Substitutions in a minibinder against a Clostridium NADAR domain protein

The target was a NADAR domain-containing protein from Clostridium.

Target sequence: MYGVKDVQAKFRAGEQLEYIFFWGHQKTLNGTVTKTCLSQWYQEPFEMNNFTYQCAEQYMMAEKARIFKDEEALDKILKAYHPNQMKLIGKNIKNFDLKIWNEVKFDIVKIANLGKFSQNYKLKKYLRSTKNKILVQANPHDKVWGIGFSENDCLSQNPLYWNGENLLGFVLMNVREILL

Starting minibinder sequence: MSKEERKELEQEAHEIKNKILDNLDLMFYGVMDADGTKDAEKIVKKYTKIIKKLIKEFNKVAKKLQ

The predicted pose of the binder on its target:
């Protein structure tokens, strides 16, 4: 399963597809890990290259700043507390080149999630428990990492109508396969 | 009220709080990608309405917890 077109092909072939639609990054009151752990904003520290990242978004945006040599943005990202600050700083990184970013972004987010899910047993266990289900980021405002629909949108169940690439879902399914 | 009933209400309140937070994050996402001021205002109005409804639901649970 490599992209939306692969999901669409299976759907057209009449295959029974099971989905996990995820959005939101909040922890449960009792600490039980749920599908919110799939979010880039989920606050669970992991270590990469002698730095402790608070969430996958922080790693992604730090790498974006490094690639485009924006030292000021990098410093702010590494000091940020909240993922929305990390996203905002990342949106305004200097010297940004979309073509370069599009070539590397999938692998960067994959590396982040390999660190995140390999270093926490409860998260790894949750990811393994999703088995072969299609992981779908139901973000109505994100056509790159999500499907451009919320979970409650009636079209979300039909991948022929998805309005986004769901790259985060495919990253996570790739990570799931590596960490078997 | 039993301990079990109170625990269920506390969990319900926590879940409503998380829905409010999720909708605030969706509003942020939407505004960051909005196409002009008019579009941004529509997005804010949409999530404000949803959040106001969720606050009313939270108030109902909060009254039961008293």
């Amino acid at each position: 399963m490599y992209g939306v077109k692969d999901v669409q092909a299976k759907f057209r072939a009449g295959e029974q597809l099971e989905y996990i639609f995820f959005w939101g990054h909040q922890k449960t009151l009792n600490g039980t890990v749920t599908k919110t752990c799939l979010s880039q904003w989920y606050q669970e520290p992991f270590e990469m290259n002698n730095f402790t990242y608070q969430c996958a978004e922080q790693y992604m945006m730090a790498e974006k700043a490094r690639i485009f040599k924006d030292e000021e943005a990098l410093d702010k990202i590494l000091k940020a507390y909240h993922p929305n600050q990390m996203k905002l700083i990342g949106k305004n990184i200097k010297n940004f080149d979309l073509k370069i970013w599009n070539e590397v972004k999938f692998d960067i987010v994959k590396i982040a999630n390999l660190g995140k899910f390999s270093q926490n047993y409860k998260l790894k266990k949750y990811l393994r428990s999703t088995k072969n289900k299609i992981l779908v980021q139901a973000n109505p405002h994100d056509k790159v990492w999500g499907i451009g629909f919320s979970e409650n949108d009636c079209l979300s169940q039909n991948p022929l109508y998805w309005n986004g690439e769901n790259l985060l879902g495919f990253v996570l399914m790739n990570v799931r396969e590596i960490l078997l | 009220m039993s301990k079990e009933e109170r625990k269920e209400l506390e969990q319900e309140a926590h879940e409503i709080k998380n829905k409010i937070l999720d909708n605030l994050d969706l509003m942020f996402y939407g505004v960051m990608d909005a196409d002009g001021t008019k579009d941004a205002e529509k997005i804010v109005k949409k999530y404000t309405k949803i959040i106001k409804k969720l606050i009313k639901e939270f108030n109902k649970v909060a009254k039961k917890l008293q």

All structures and outcomes here were computed predictions, and none was tested experimentally.

With p.Leu21Arg and p.Met32Phe together in its first helix, the binder was predicted to bind less strongly. In the starting design, Leu21 rested against target Gln26, and the backbone of Met32 hydrogen-bonded to target Lys91. The mutant could not be placed reliably on the target, and neither substitution could be blamed individually. The starting design remained the current lead.

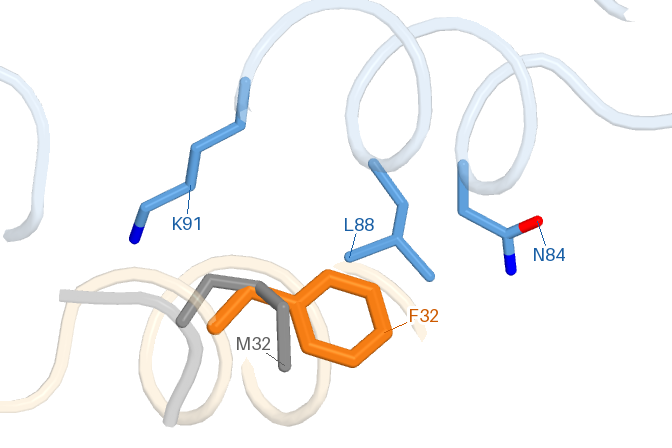
Close-up of p.Met32Phe near target Asn84, Leu88 and Lys91, with the old side chain in gray, the new one in orange and target residues in blue. Here and below, any dashes link polar atoms that lie close in one sampled model; the description keeps to bonds found in a majority of the models.

The p.Leu26Arg mutant, modelled with the target, appeared to be a weaker binder and was dropped. Binder Leu26 had lain against target Trp23 and Pro140, whereas arginine gave no dependable binding pose. A long, charged side chain probably suited this largely nonpolar patch poorly.

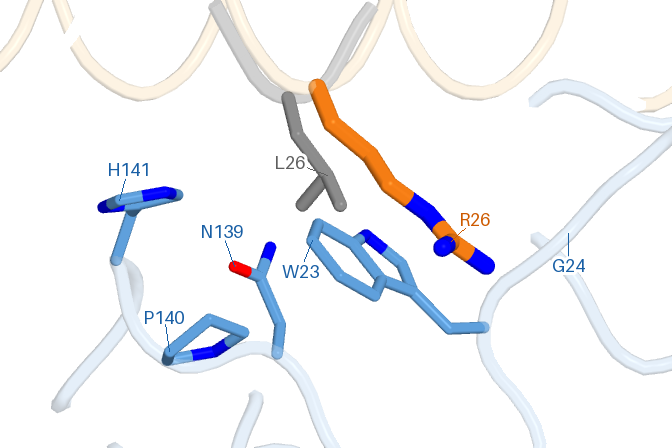
Close-up of p.Leu26Arg with target Trp23, Gly24, Asn139, Pro140 and His141.

Introduced into the current lead, p.Leu26His tightened predicted binding and was carried forward. Histidine kept the contact with target Trp23 but gave up Pro140. Nearby, binder Asn18 gained a hydrogen bond to the backbone of target Lys27, while binder Asp22 settled against target Gly24 and bonded to the backbone of His25. The compact ring may have let the helix sit better along this target loop.

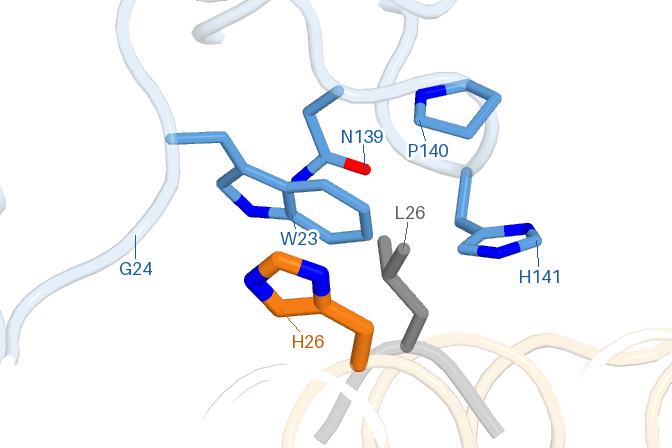
Close-up of p.Leu26His with target Trp23, Gly24, Asn139, Pro140 and His141.

With p.His14Phe, computed binding went up, and the mutant became the current lead. Both side chains touched target Thr28 and Leu29, so no new partner explained the gain. The more hydrophobic phenyl ring plausibly made a better match for the leucine and the threonine methyl group.

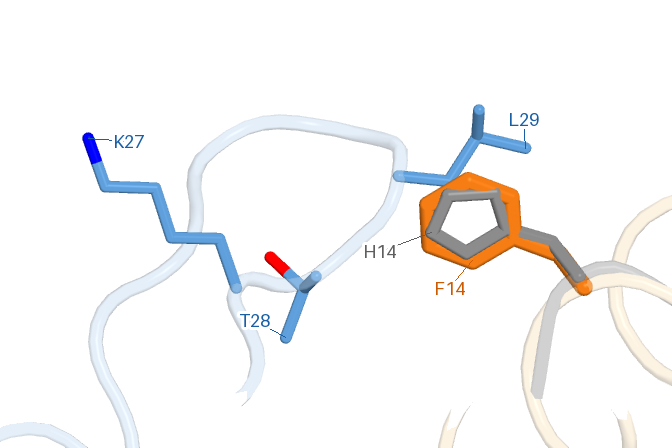
Close-up of p.His14Phe with target Lys27, Thr28 and Leu29.

The p.Asp22Ser mutant was predicted to bind far less strongly than the current lead and was discarded. Binder Asp22 had fitted against target Gly24 and Gln26, hydrogen-bonding to Gln26 and the His25 backbone. With serine, no trustworthy pose emerged. A short hydroxyl side chain probably could not replace a carboxylate that accepted hydrogen bonds from several directions.

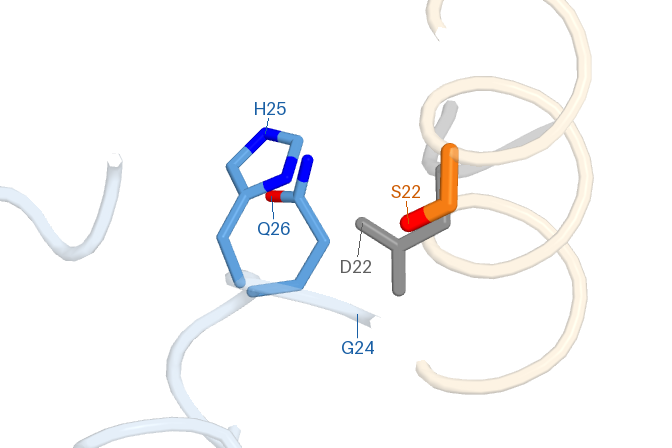
Close-up of p.Asp22Ser with target Gly24, His25 and Gln26.

For p.Tyr47Ser, the predicted change in binding was a large decrease, so tyrosine stayed. From the binder's second helix, Tyr47 had hydrogen-bonded to target His141, while the serine mutant had no convincing placement. Serine also carries a hydroxyl, but presumably lacked the reach that the aromatic ring provided.

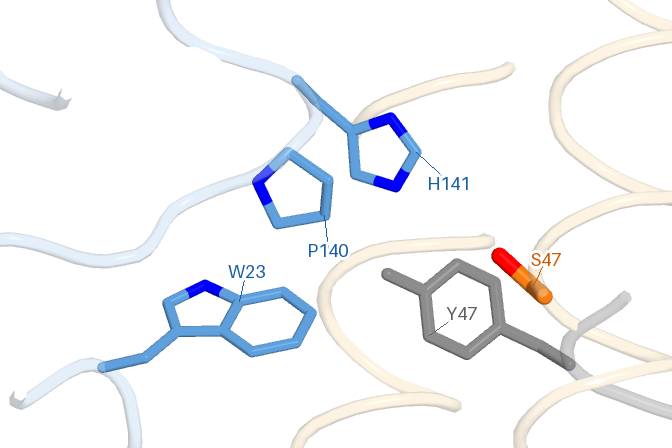
Close-up of p.Tyr47Ser with target Trp23, Pro140 and His141.

When the binder was given p.Asn18Gln, it was expected to bind less strongly, and the current lead stood. Like asparagine, glutamine touched target Gln26 and hydrogen-bonded to the Lys27 backbone. However, binder Leu21 lost its contact with target Gln26, suggesting that accommodating the longer amide disturbed the neighboring fit.

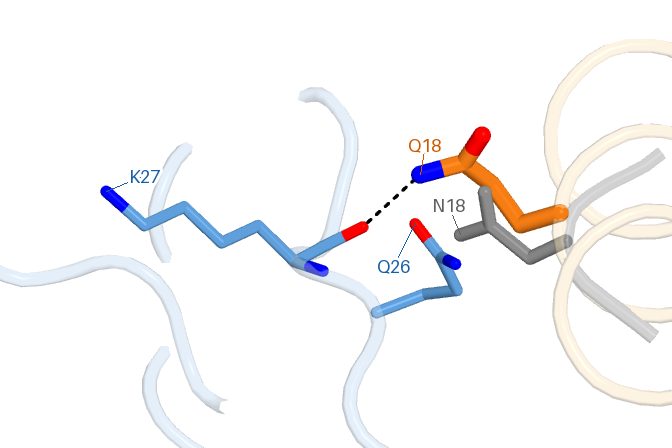
Close-up of p.Asn18Gln with target Gln26 and Lys27.

Modelled in the complex, the p.Met32Ile mutant looked like a stronger binder and became the current lead. The hydrogen bond from the binder backbone to target Lys91 persisted, and isoleucine added packing against target Lys87. Although lysine ends in a charge, its stem is hydrocarbon, and the branched side chain may have covered that stem better than flexible methionine.

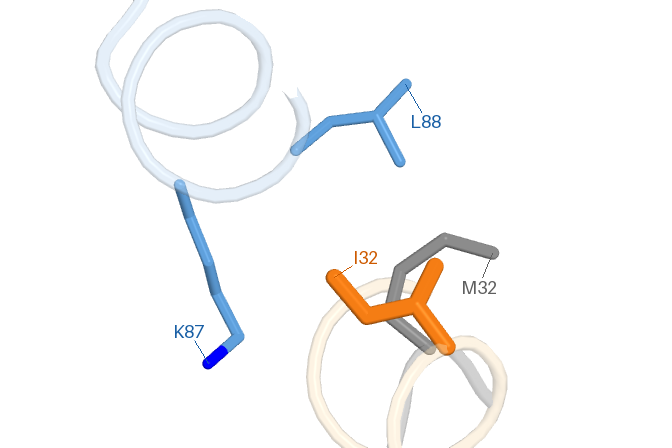
Close-up of p.Met32Ile with target Lys87 and Leu88.

Built into the current lead, p.Asn18Lys greatly loosened predicted binding and was not kept. Lysine still touched target Gln26 but lacked asparagine's hydrogen bond to the Lys27 backbone. Binder Asp22 also lost its contact with target Gly24 and its hydrogen bonds to His25. The long, charged side chain seemed to unsettle the binder's hold along the loop.

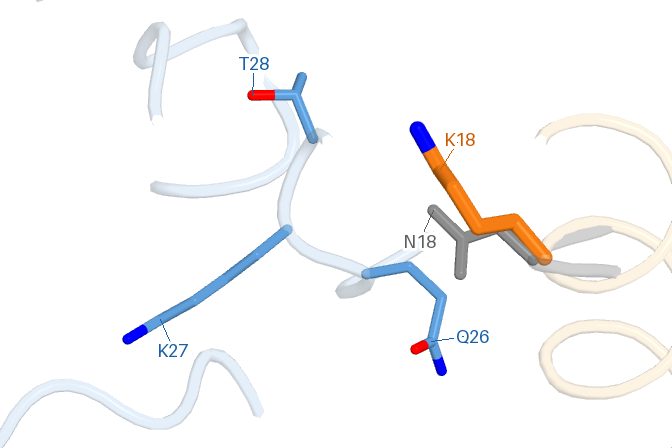
Close-up of p.Asn18Lys with target Gln26, Lys27 and Thr28.

With p.Asn18Glu, modelled binding fell sharply, and asparagine was retained. Glutamate stayed against target Gln26, but the hydrogen bond to the Lys27 backbone disappeared, as did the contact between binder Leu21 and target Gln26. Since both charges had fared badly, simple electrostatic repulsion was an unlikely explanation.

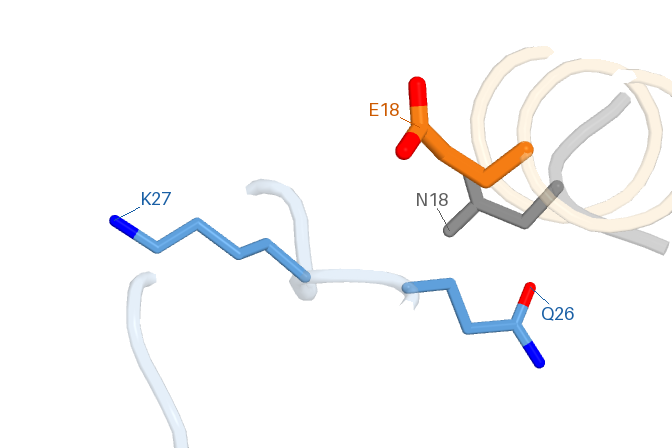
Close-up of p.Asn18Glu with target Gln26 and Lys27.

The p.Ile32Val mutant seemed, in the prediction, to bind about as strongly as the current lead, which kept its isoleucine. Valine preserved the backbone hydrogen bond to target Lys91 and leaned on that residue instead of Lys87. Either branched hydrophobic side chain apparently served, each finding a lysine to rest on.

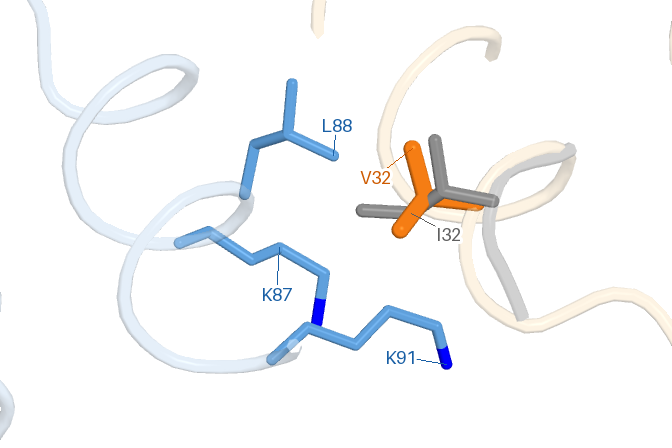
Close-up of p.Ile32Val with target Lys87, Leu88 and Lys91.

For p.Phe28Val combined with p.Asp33Glu, the computed change in binding was an increase, and both were carried forward. Valine touched target Asn84, as phenylalanine had. Glutamate kept aspartate's salt bridges to target Lys87 and Lys91 and added packing against Lys87, although it lay near the like charge of target Asp142. Binder Tyr29 gained contact with target Asn139, and binder Ile32 with target Leu88 and Lys91. This end of the helix may have nestled closer, but the contribution of each substitution could not be separated.

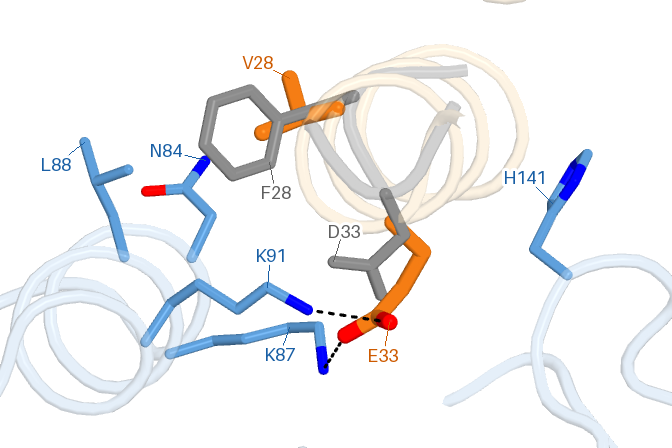
Close-up of p.Asp33Glu and p.Phe28Val with target Asn84, Lys87, Leu88, Lys91 and His141.

Given p.Ser2Thr, the binder was predicted to bind about as strongly as before, and the current lead was unchanged. The position lay in a loop at the binder's amino terminus, where neither residue made lasting contact with the target.

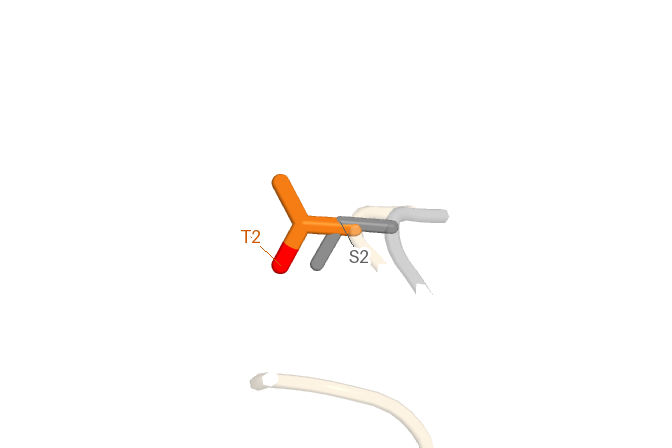
Close-up of p.Ser2Thr, with no target residue near enough to be drawn.

The p.Gln11Glu mutant, modelled with the target, appeared to bind much like the current lead and was not adopted. Glutamine and glutamate both only grazed target Leu29, so the added charge probably had little to act on at this edge of the interface.

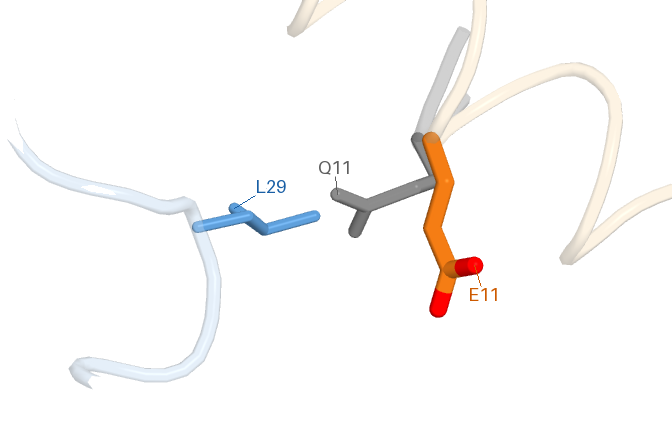
Close-up of p.Gln11Glu with target Leu29.

Placed in the current lead, p.Asn18Asp greatly weakened predicted binding and was set aside. Aspartate still touched target Gln26 but lost the hydrogen bond to the Lys27 backbone, and binder Phe14 slipped off target Thr28. Because aspartate is nearly the same size as asparagine, the result pointed to the amide itself, which can donate a hydrogen bond where a carboxylate cannot. That reading fitted glutamine, the only replacement to keep the bond and the least damaging one.

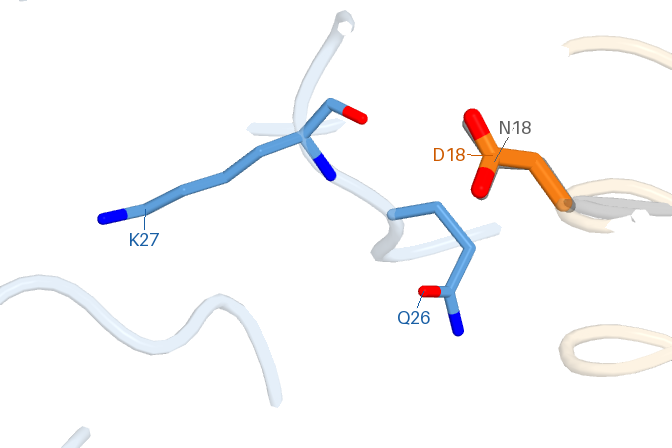
Close-up of p.Asn18Asp with target Gln26 and Lys27.

The best design overall carried p.His14Phe, p.Leu26His, p.Phe28Val, p.Met32Ile and p.Asp33Glu. It was predicted to bind far better than the starting design, with a confidently modelled interface.

Final minibinder sequence: MSKEERKELEQEAFEIKNKILDNLDHMVYGVIEADGTKDAEKIVKKYTKIIKKLIKEFNKVAKKLQ

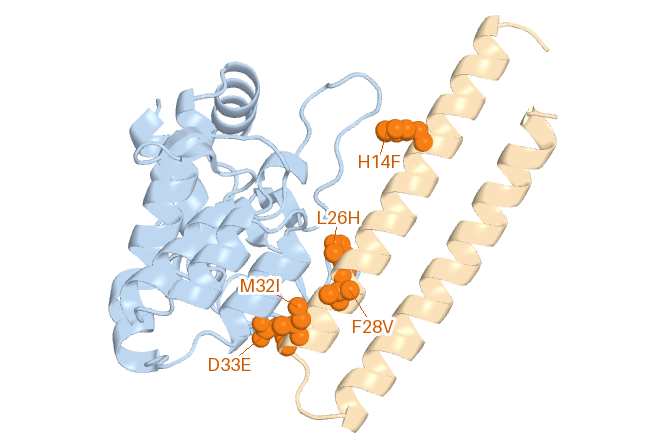
The whole final complex, with the target in pale blue, the binder in pale orange and the side chains that differ from the start as orange spheres.

Along the target loop from Trp23 to Leu29, the predictions favored a hydrophobic ring at binder position 14, a short neutral amide at 18, a carboxylate at 22 and histidine at 26. Across the target helix bearing Asn84, Lys87, Leu88 and Lys91, they favored isoleucine or valine at binder position 32, and valine at 28 paired with glutamate at 33. From the binder's second helix, they favored tyrosine at 47, reaching target His141.

Other binder residues supported the final interface without being tested individually. Leu21 met target Gln26, and Ile43 met target His141. Asp25 and Tyr29 both lay against target Trp41, with Asp25 hydrogen-bonding to target His25 and His82, and Tyr29 to target Asn139 and Asp142.

The predictions argued against either charge or a longer amide at binder position 18, serine at 22 or 47, arginine at 26, and the pairing of arginine at 21 with phenylalanine at 32, while the substitutions at peripheral positions 2 and 11 made little difference. Overall, they favored preserving the hydrogen bonds to the target's loops and refining the packing around them.